Sequence changes in a nanobody designed against a Phytophthora DUF6818 domain-containing protein

Target sequence: MVQRGRRAGYHNYSVNEQMLLCTVAAEVKPLGRNMWEEVALEYNSRRGRSWLERDYDSLRRKFRNLYGKTKPTGNNDGFPPKLRPIALAHEVQYAIEMKGGAHVA

Starting nanobody sequence: QVQLVESGGGLVQAGGSLRLSCVVSGSVFSIYIVGWYRQAPGKQRELVAAILPLGSTHYVDSVKGRFTISKDNAKKTVYLQMNSLKPEDTADYFCNLLTFSRGFDEVWGQGTQVTVSS

Co-folded model of the target and the binder:
């Protein structure tokens, strides 16, 4: 099990960073490290100027964190911006699995 | 540039149905979320339904079971089928698109009025 390590300067992802991550992941549909490196190149080329540059491992781990959260159920909260990355991550992960054949097989 | 044009609003009796259309033009190859919002006079604009790129849907509780959001990729059109309409559904209905092609973009249509008479 990976232990949580903290060093000075580690930053949470903002909602906009999460949305960009999920958007790029939807475009690339990454299977394996090389494609997550593609996600990182594209994410960093499109990030906001004030945003932290992120390596592929940080992006992949954040994506897994988003996918691991409960899928929004369509509750009456108006689909707040905070839940949009989680919902998108679930859809993108399903598409990644379809690309790799894990669900179909 | 992305543009949204709504249509299909009108006057309908309570219990009736309408189908709203939102035609998306421009950069349609991007990953995007489409939502329908509504705004009654003197009220804030509220989400009604949303459809995600792979077809997952989200509805507010007040319309679940009555409204259905769907899309036709060939026509670049998102629909809102509204059944069992009630006077409280009376509002301007707006299509909204969220895309992240070059960072966050939000686009609104001009709206279509729905009036449900009792």
């Amino acid at each position: 099990m990976v232990q949580r390590g903290r060093r000075a300067g580690y930053h949470n992802y903002s909602v906009n960073e999460q949305m960009l991550l999920c958007t790029v992941a939807a475009e690339v549909k990454p299977l394996g490290r090389n494609m997550w490196e593609e996600v990182a190149l594209e994410y960093n080329s499109r990030r906001g100027r004030s945003w932290l540059e992120r390596d592929y491992d940080s992006l992949r781990r954040k994506f897994r964190n988003l996918y691991g959260k409960t899928k929004p159920t369509g509750n009456n909260d108006g689909f707040p911006p905070k839940l949009r990355p989680i919902a998108l991550a679930h859809e993108v992960q399903y598409a990644i699995e379809m690309k790799g054949g894990a669900h179909v097989a | 540039q992305v543009q949204l044009v709504e249509s299909g609003g009108g006057l309908v009796q309570a219990g009736g149905s309408l189908r709203l259309s939102c035609v998306v033009s421009g950069s349609v190859f991007s990953i995007y979320i489409v939502g329908w919002y509504r705004q009654a006079p003197g009220k804030q604009r509220e989400l009604v339904a949303a459809i995600l790129p792979l077809g997952s849907t989200h509805y507010v509780d007040s319309v679940k079971g009555r409204f259905t959001i769907s899309k036709d990729n060939a026509k670049k059109t998102v629909y809102l089928q509204m059944n069992s309409l009630k006077p409280e559904d009376t509002a301007d209905y707006f299509c909204n698109l969220l895309t992240f092609s070059r960072g966050f973009d939000e686009v609104w249509g001009q709206g279509t009025q729905v009036t449900v008479s009792s």

The site on this DUF6818 protein is mostly helical, with a loop that presents Phe79. The starting nanobody's CDR2 lies against target Phe79, Ala87 and Leu88 and hydrogen-bonds to Glu91, while its CDR3 residue Phe100 rests on target Met19, Leu20 and Thr23. Numbering is sequential along each chain, not an antibody scheme. All structures and binding outcomes are computed, not measured in the laboratory.

Trial 1 combines I31R, S56Q and Y59D, and the variant is predicted to bind far worse than the starting design. Beforehand, binder Ile31 contacts target Thr23 and Ala26, binder Ser56 hydrogen-bonds to target Glu91, and binder Tyr59 grazes the target loop. The variant cannot be placed reliably, so the cause is unresolved.

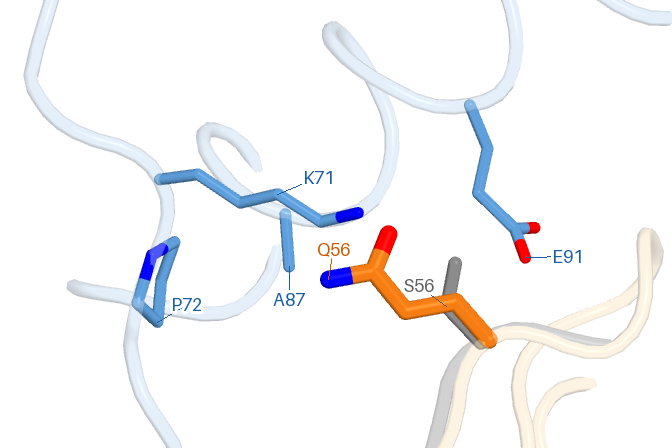
S56Q overlaid on the earlier pose near target Lys71 and Glu91, with the old side chain gray, the new one orange and target residues blue. The close-ups each come from a single predicted structure, whose polar contacts are dashed; the text follows the consensus of the predictions, so the two can differ.

Trial 2, S56G, is by this assessment a non-event for predicted binding. Glycine loses the side-chain hydrogen bond to target Glu91 but keeps the backbone one, suggesting that the hydroxyl is dispensable. The starting design remains the running best.

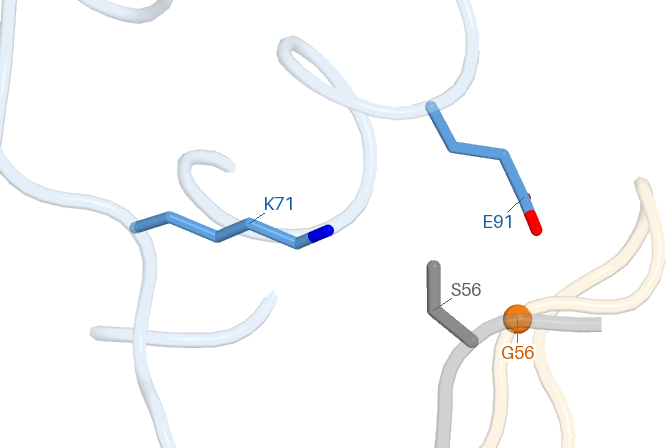
S56G beside target Lys71 and Glu91.

Once I33G, S56H and F100M are made in trial 3, the binder is expected to grip far more loosely. Binder Ile33 only brushes target Met19, whereas binder Ser56 and Phe100 engage separate parts of the site. No dependable complex emerges, and no single change can be blamed.

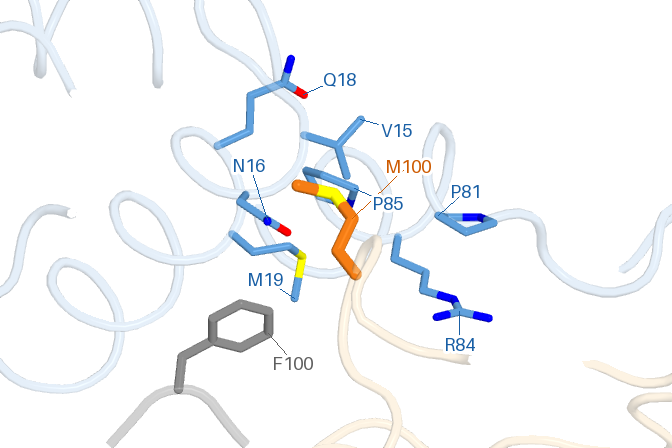
F100M overlaid on the earlier pose near target Asn16, Met19 and Arg84.

In trial 4, L52Y, L54R and R102K are predicted to weaken binding greatly. Both original leucines lie against target Glu91, with binder Leu52 also meeting target Phe79 and Ala87; binder Arg102 is peripheral. The new contacts are uncertain, but larger, more polar side chains may fit CDR2 poorly.

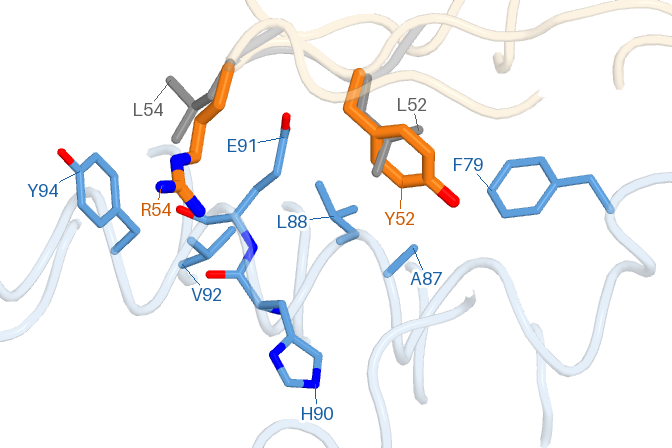
L52Y and L54R overlaid on the earlier pose near target Phe79, Ala87 and Glu91.

Put simply, S101R in trial 5 leaves the modelled binder sticking about as before, and it is not retained. Serine and arginine both hydrogen-bond to target Arg46 through the backbone, which may explain the indifference.

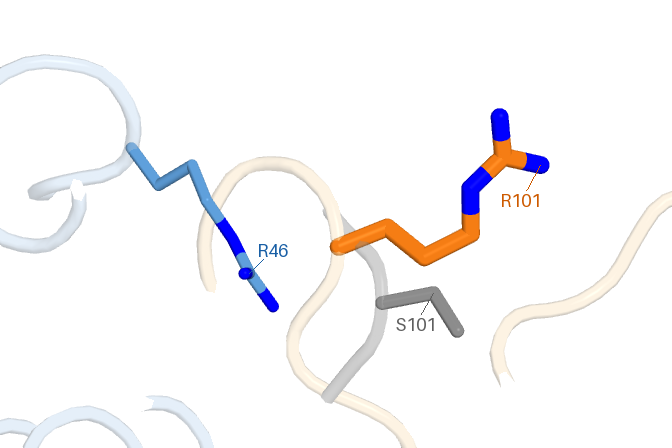
S101R beside target Arg46.

Following L98G, S101R and D105L in trial 6, the target is predicted to be bound far worse, with no reliable docked arrangement. Originally, binder Leu98 skims target Arg84 and binder Asp105 has no steady contact. Since S101R alone is tolerated, suspicion falls on the other two changes, which might disturb the shape of CDR3.

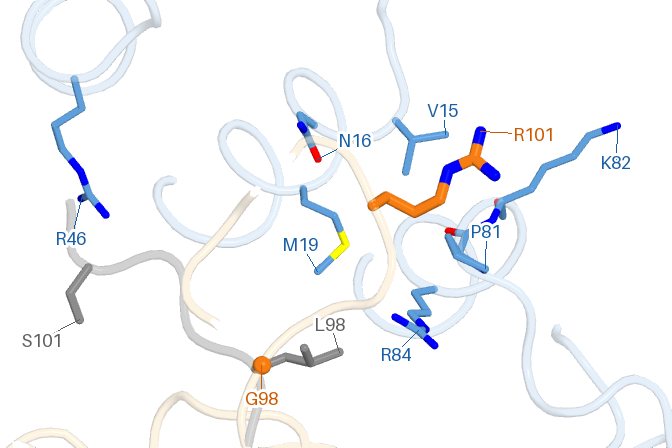
S101R and L98G overlaid on the earlier pose near target Met19, Arg46 and Arg84.

Versus the running best, F100T in trial 7 is predicted to bind about equally well and is not kept. Threonine still contacts target Leu20 and Thr23 and hydrogen-bonds to Arg46. Binder Phe104 takes over target Met19, while binder Ile31 loses target Ala26. An aromatic ring appears unnecessary at position 100.

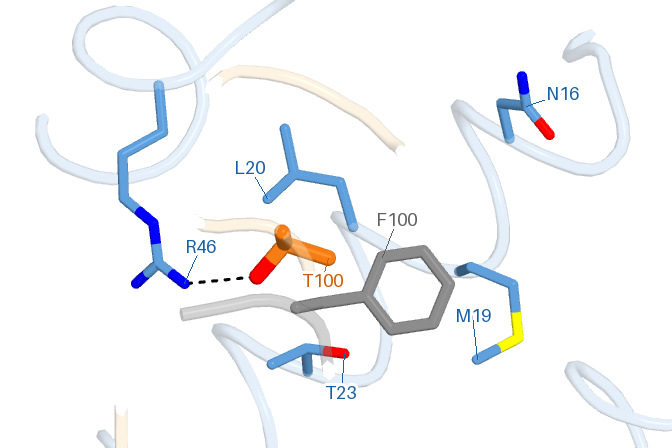
F100T among target Met19, Leu20, Thr23 and Arg46.

Trial 8, comprising L52Y, G55D and F100W, amounts to a large loss for predicted binding and gives no trustworthy complex. Binder Gly55 normally offers a backbone hydrogen bond to target Glu91, which an aspartate might repel. The two enlarged side chains could also crowd their packing sites.

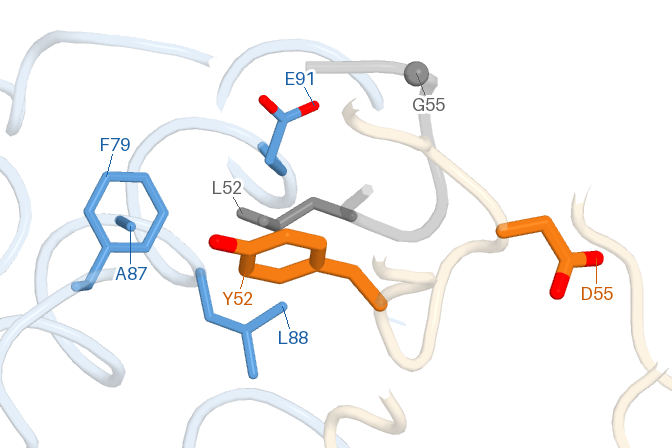
L52Y and G55D near target Phe79, Ala87, Leu88 and Glu91.

Once A50V and L98I are made in trial 9, the binder is expected to grip more tightly, and it becomes the running best. Valine keeps alanine's contact with target Phe79, and isoleucine, like leucine, only grazes target Arg84. Binder Phe100 trades target Thr23 for Asn16, and binder Ile31 loses target Ala26. Valine may fill the space beside the target's aromatic ring better, but the contacts do not clearly explain the gain.

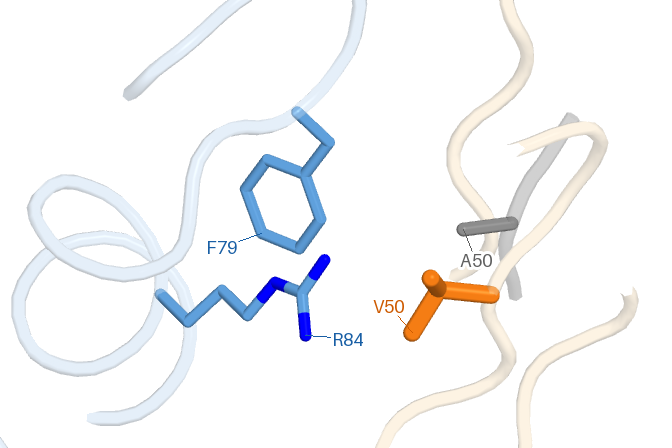
A50V near target Phe79 and Arg84.

In trial 10, F29P, I31L and R102G are predicted to strengthen binding, and all are carried forward. Proline gives up phenylalanine's contact with target Arg46, and leucine keeps target Thr23 but not Glu27. Glycine removes a positive charge from beside target Arg46 and Arg47, while binder Glu106 gains a salt bridge to target Arg84. Better charge complementarity is plausible, although no change is isolated.

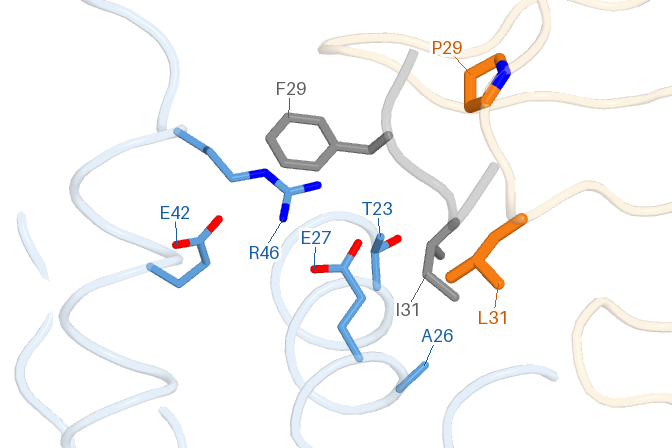
I31L and F29P near target Thr23, Glu27 and Arg46.

In trial 11, I33V, L52P and P53F make the modelled binder stick far less tightly. The replaced residues rest, respectively, on target Arg84, on Ala87 and Glu91, and on Leu88. The variant has no credible placement; moving the proline may distort the CDR2 backbone.

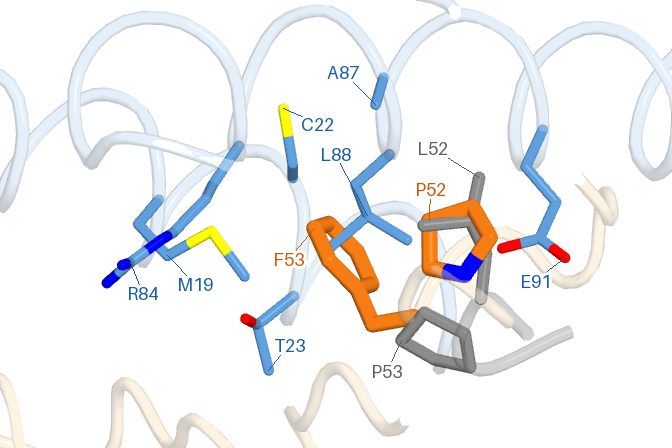
P53F and L52P overlaid on the earlier pose near target Ala87, Leu88 and Glu91.

Following P53G, L54Q and G102L in trial 12, the target is predicted to be bound far worse, and the new contacts cannot be assigned. In the running best, binder Pro53 meets target Leu88, binder Leu54 meets target Ala26, Glu91 and Val92, and binder Gly102 scarcely reaches target Asn16. A more flexible, more polar CDR2 may suit this largely nonpolar patch poorly.

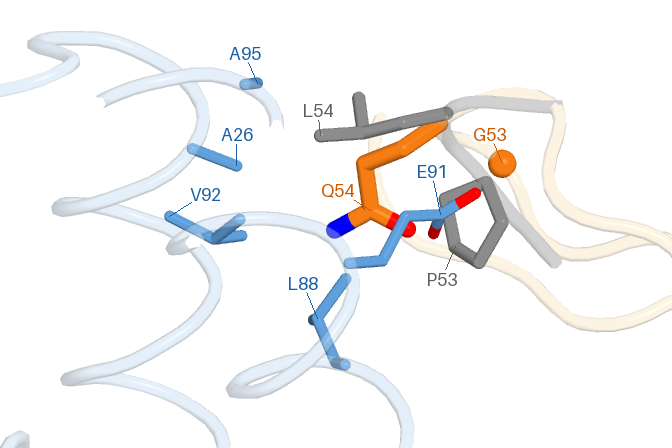
L54Q and P53G overlaid on the earlier pose near target Leu88, Glu91 and Val92.

Versus the running best, F100M in trial 13 is predicted to bind better and is adopted. Phenylalanine lies on target Asn16, Met19 and Leu20, whereas methionine reaches target Thr23 and Leu88. Binder Ile33 shifts from target Arg84 to Phe79 and Leu88, and binder Phe104 gains target Asn16, although binder Leu31 and His58 lose some packing. A flexible nonpolar chain may let the interface settle better. The loss in trial 3 thus probably reflects the accompanying changes or the earlier background.

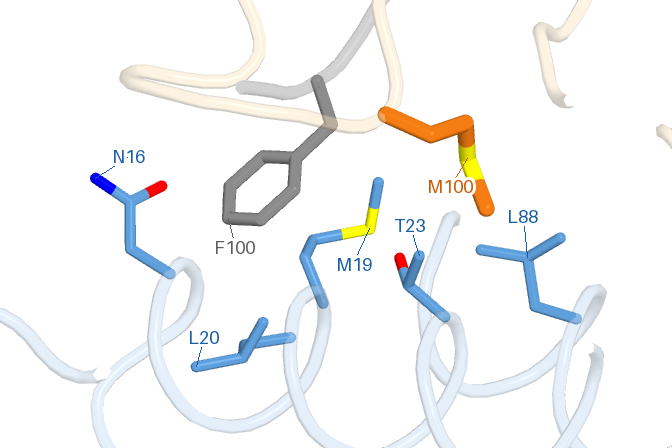
F100M among target Asn16, Met19, Leu20, Thr23 and Leu88.

Trial 14, pairing L31F with G103A, registers as a large loss for predicted binding. Phenylalanine presses on target Ala26 and Glu27, which leucine only brushes, and alanine loses glycine's faint contact with target Asn16. Among other shifts, binder Phe104 leaves target Leu20. Crowding or altered CDR3 geometry is possible, but the contacts do not account for so large a drop.

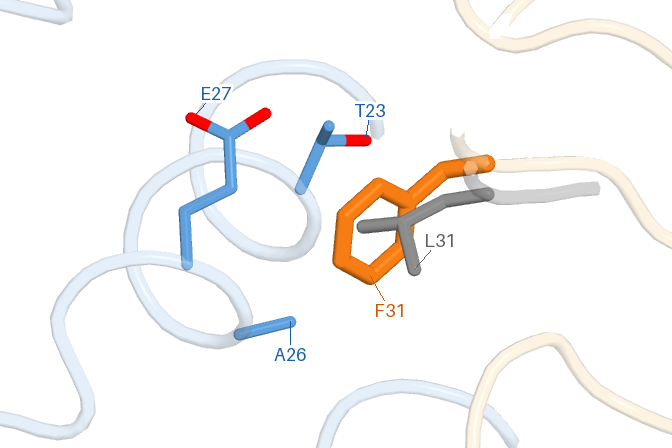
L31F beside target Thr23, Ala26 and Glu27.

Once H58F is made in trial 15, the binder is expected to grip more tightly, and the change is kept. Histidine contacts target Lys71 and hydrogen-bonds to the backbone of target Pro72. Phenylalanine instead lies against target Thr73 and Phe79, and binder Val60 gains target Gly74. Nonpolar packing on this loop appears to outweigh the lost hydrogen bond.

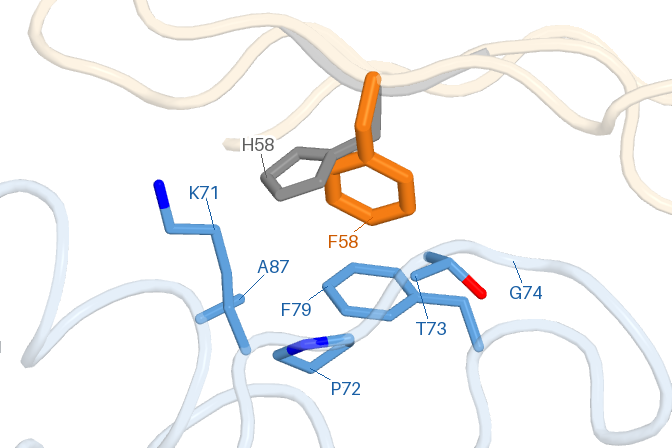
H58F near target Lys71, Pro72, Thr73 and Phe79.

In trial 16, L54I and M100L are predicted to leave binding essentially unchanged, so the running best stands. Isoleucine preserves the backbone hydrogen bond to target Glu91 and the packing on Glu91 and Val92, adding target Ala95. Leucine, like methionine, meets target Thr23 and Leu88. Similar aliphatic side chains seem to serve equally here.

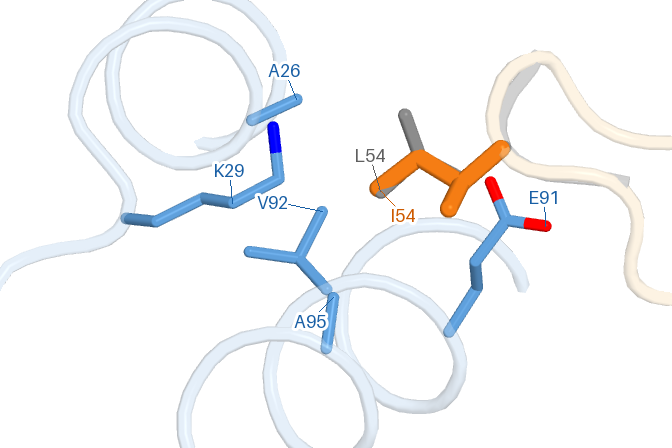
L54I near target Glu91, Val92 and Ala95.

The overall best design comes from trial 15. It carries F29P, I31L, A50V, H58F, L98I, F100M and R102G, and is predicted to bind far better than the start.

Final nanobody sequence: QVQLVESGGGLVQAGGSLRLSCVVSGSVPSLYIVGWYRQAPGKQRELVAVILPLGSTFYVDSVKGRFTISKDNAKKTVYLQMNSLKPEDTADYFCNLITMSGGFDEVWGQGTQVTVSS

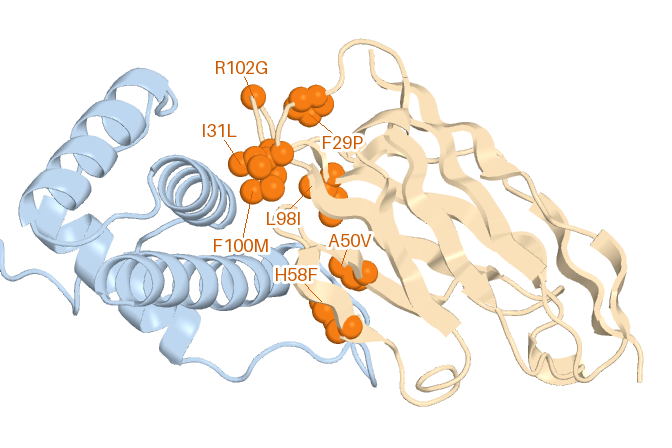
The final complex, with the target pale blue, the binder pale orange and side chains that differ from the start as orange spheres.

For this target, the predictions favor nonpolar cover over its Phe79, Ala87 and Leu88, supplied by binder Ile33, Leu47, Val50, Leu52, Pro53 and an aromatic Phe58. They favor backbone hydrogen bonds from binder positions 54 to 56 to target Glu91, with leucine or isoleucine at 54. In CDR3, they favor methionine or leucine at 100, Phe104 against target Asn16, Met19 and Leu20, and binder Ile98 and Glu106 against target Arg84. Glycine at binder position 56 and arginine at 101 are tolerated in the starting design. The predictions disfavor bulky, polar or backbone-altering replacements at binder positions 52 to 55, glycine at 33 or 98, and arginine or phenylalanine at 31, although each of these cautions rests on changes made in combination.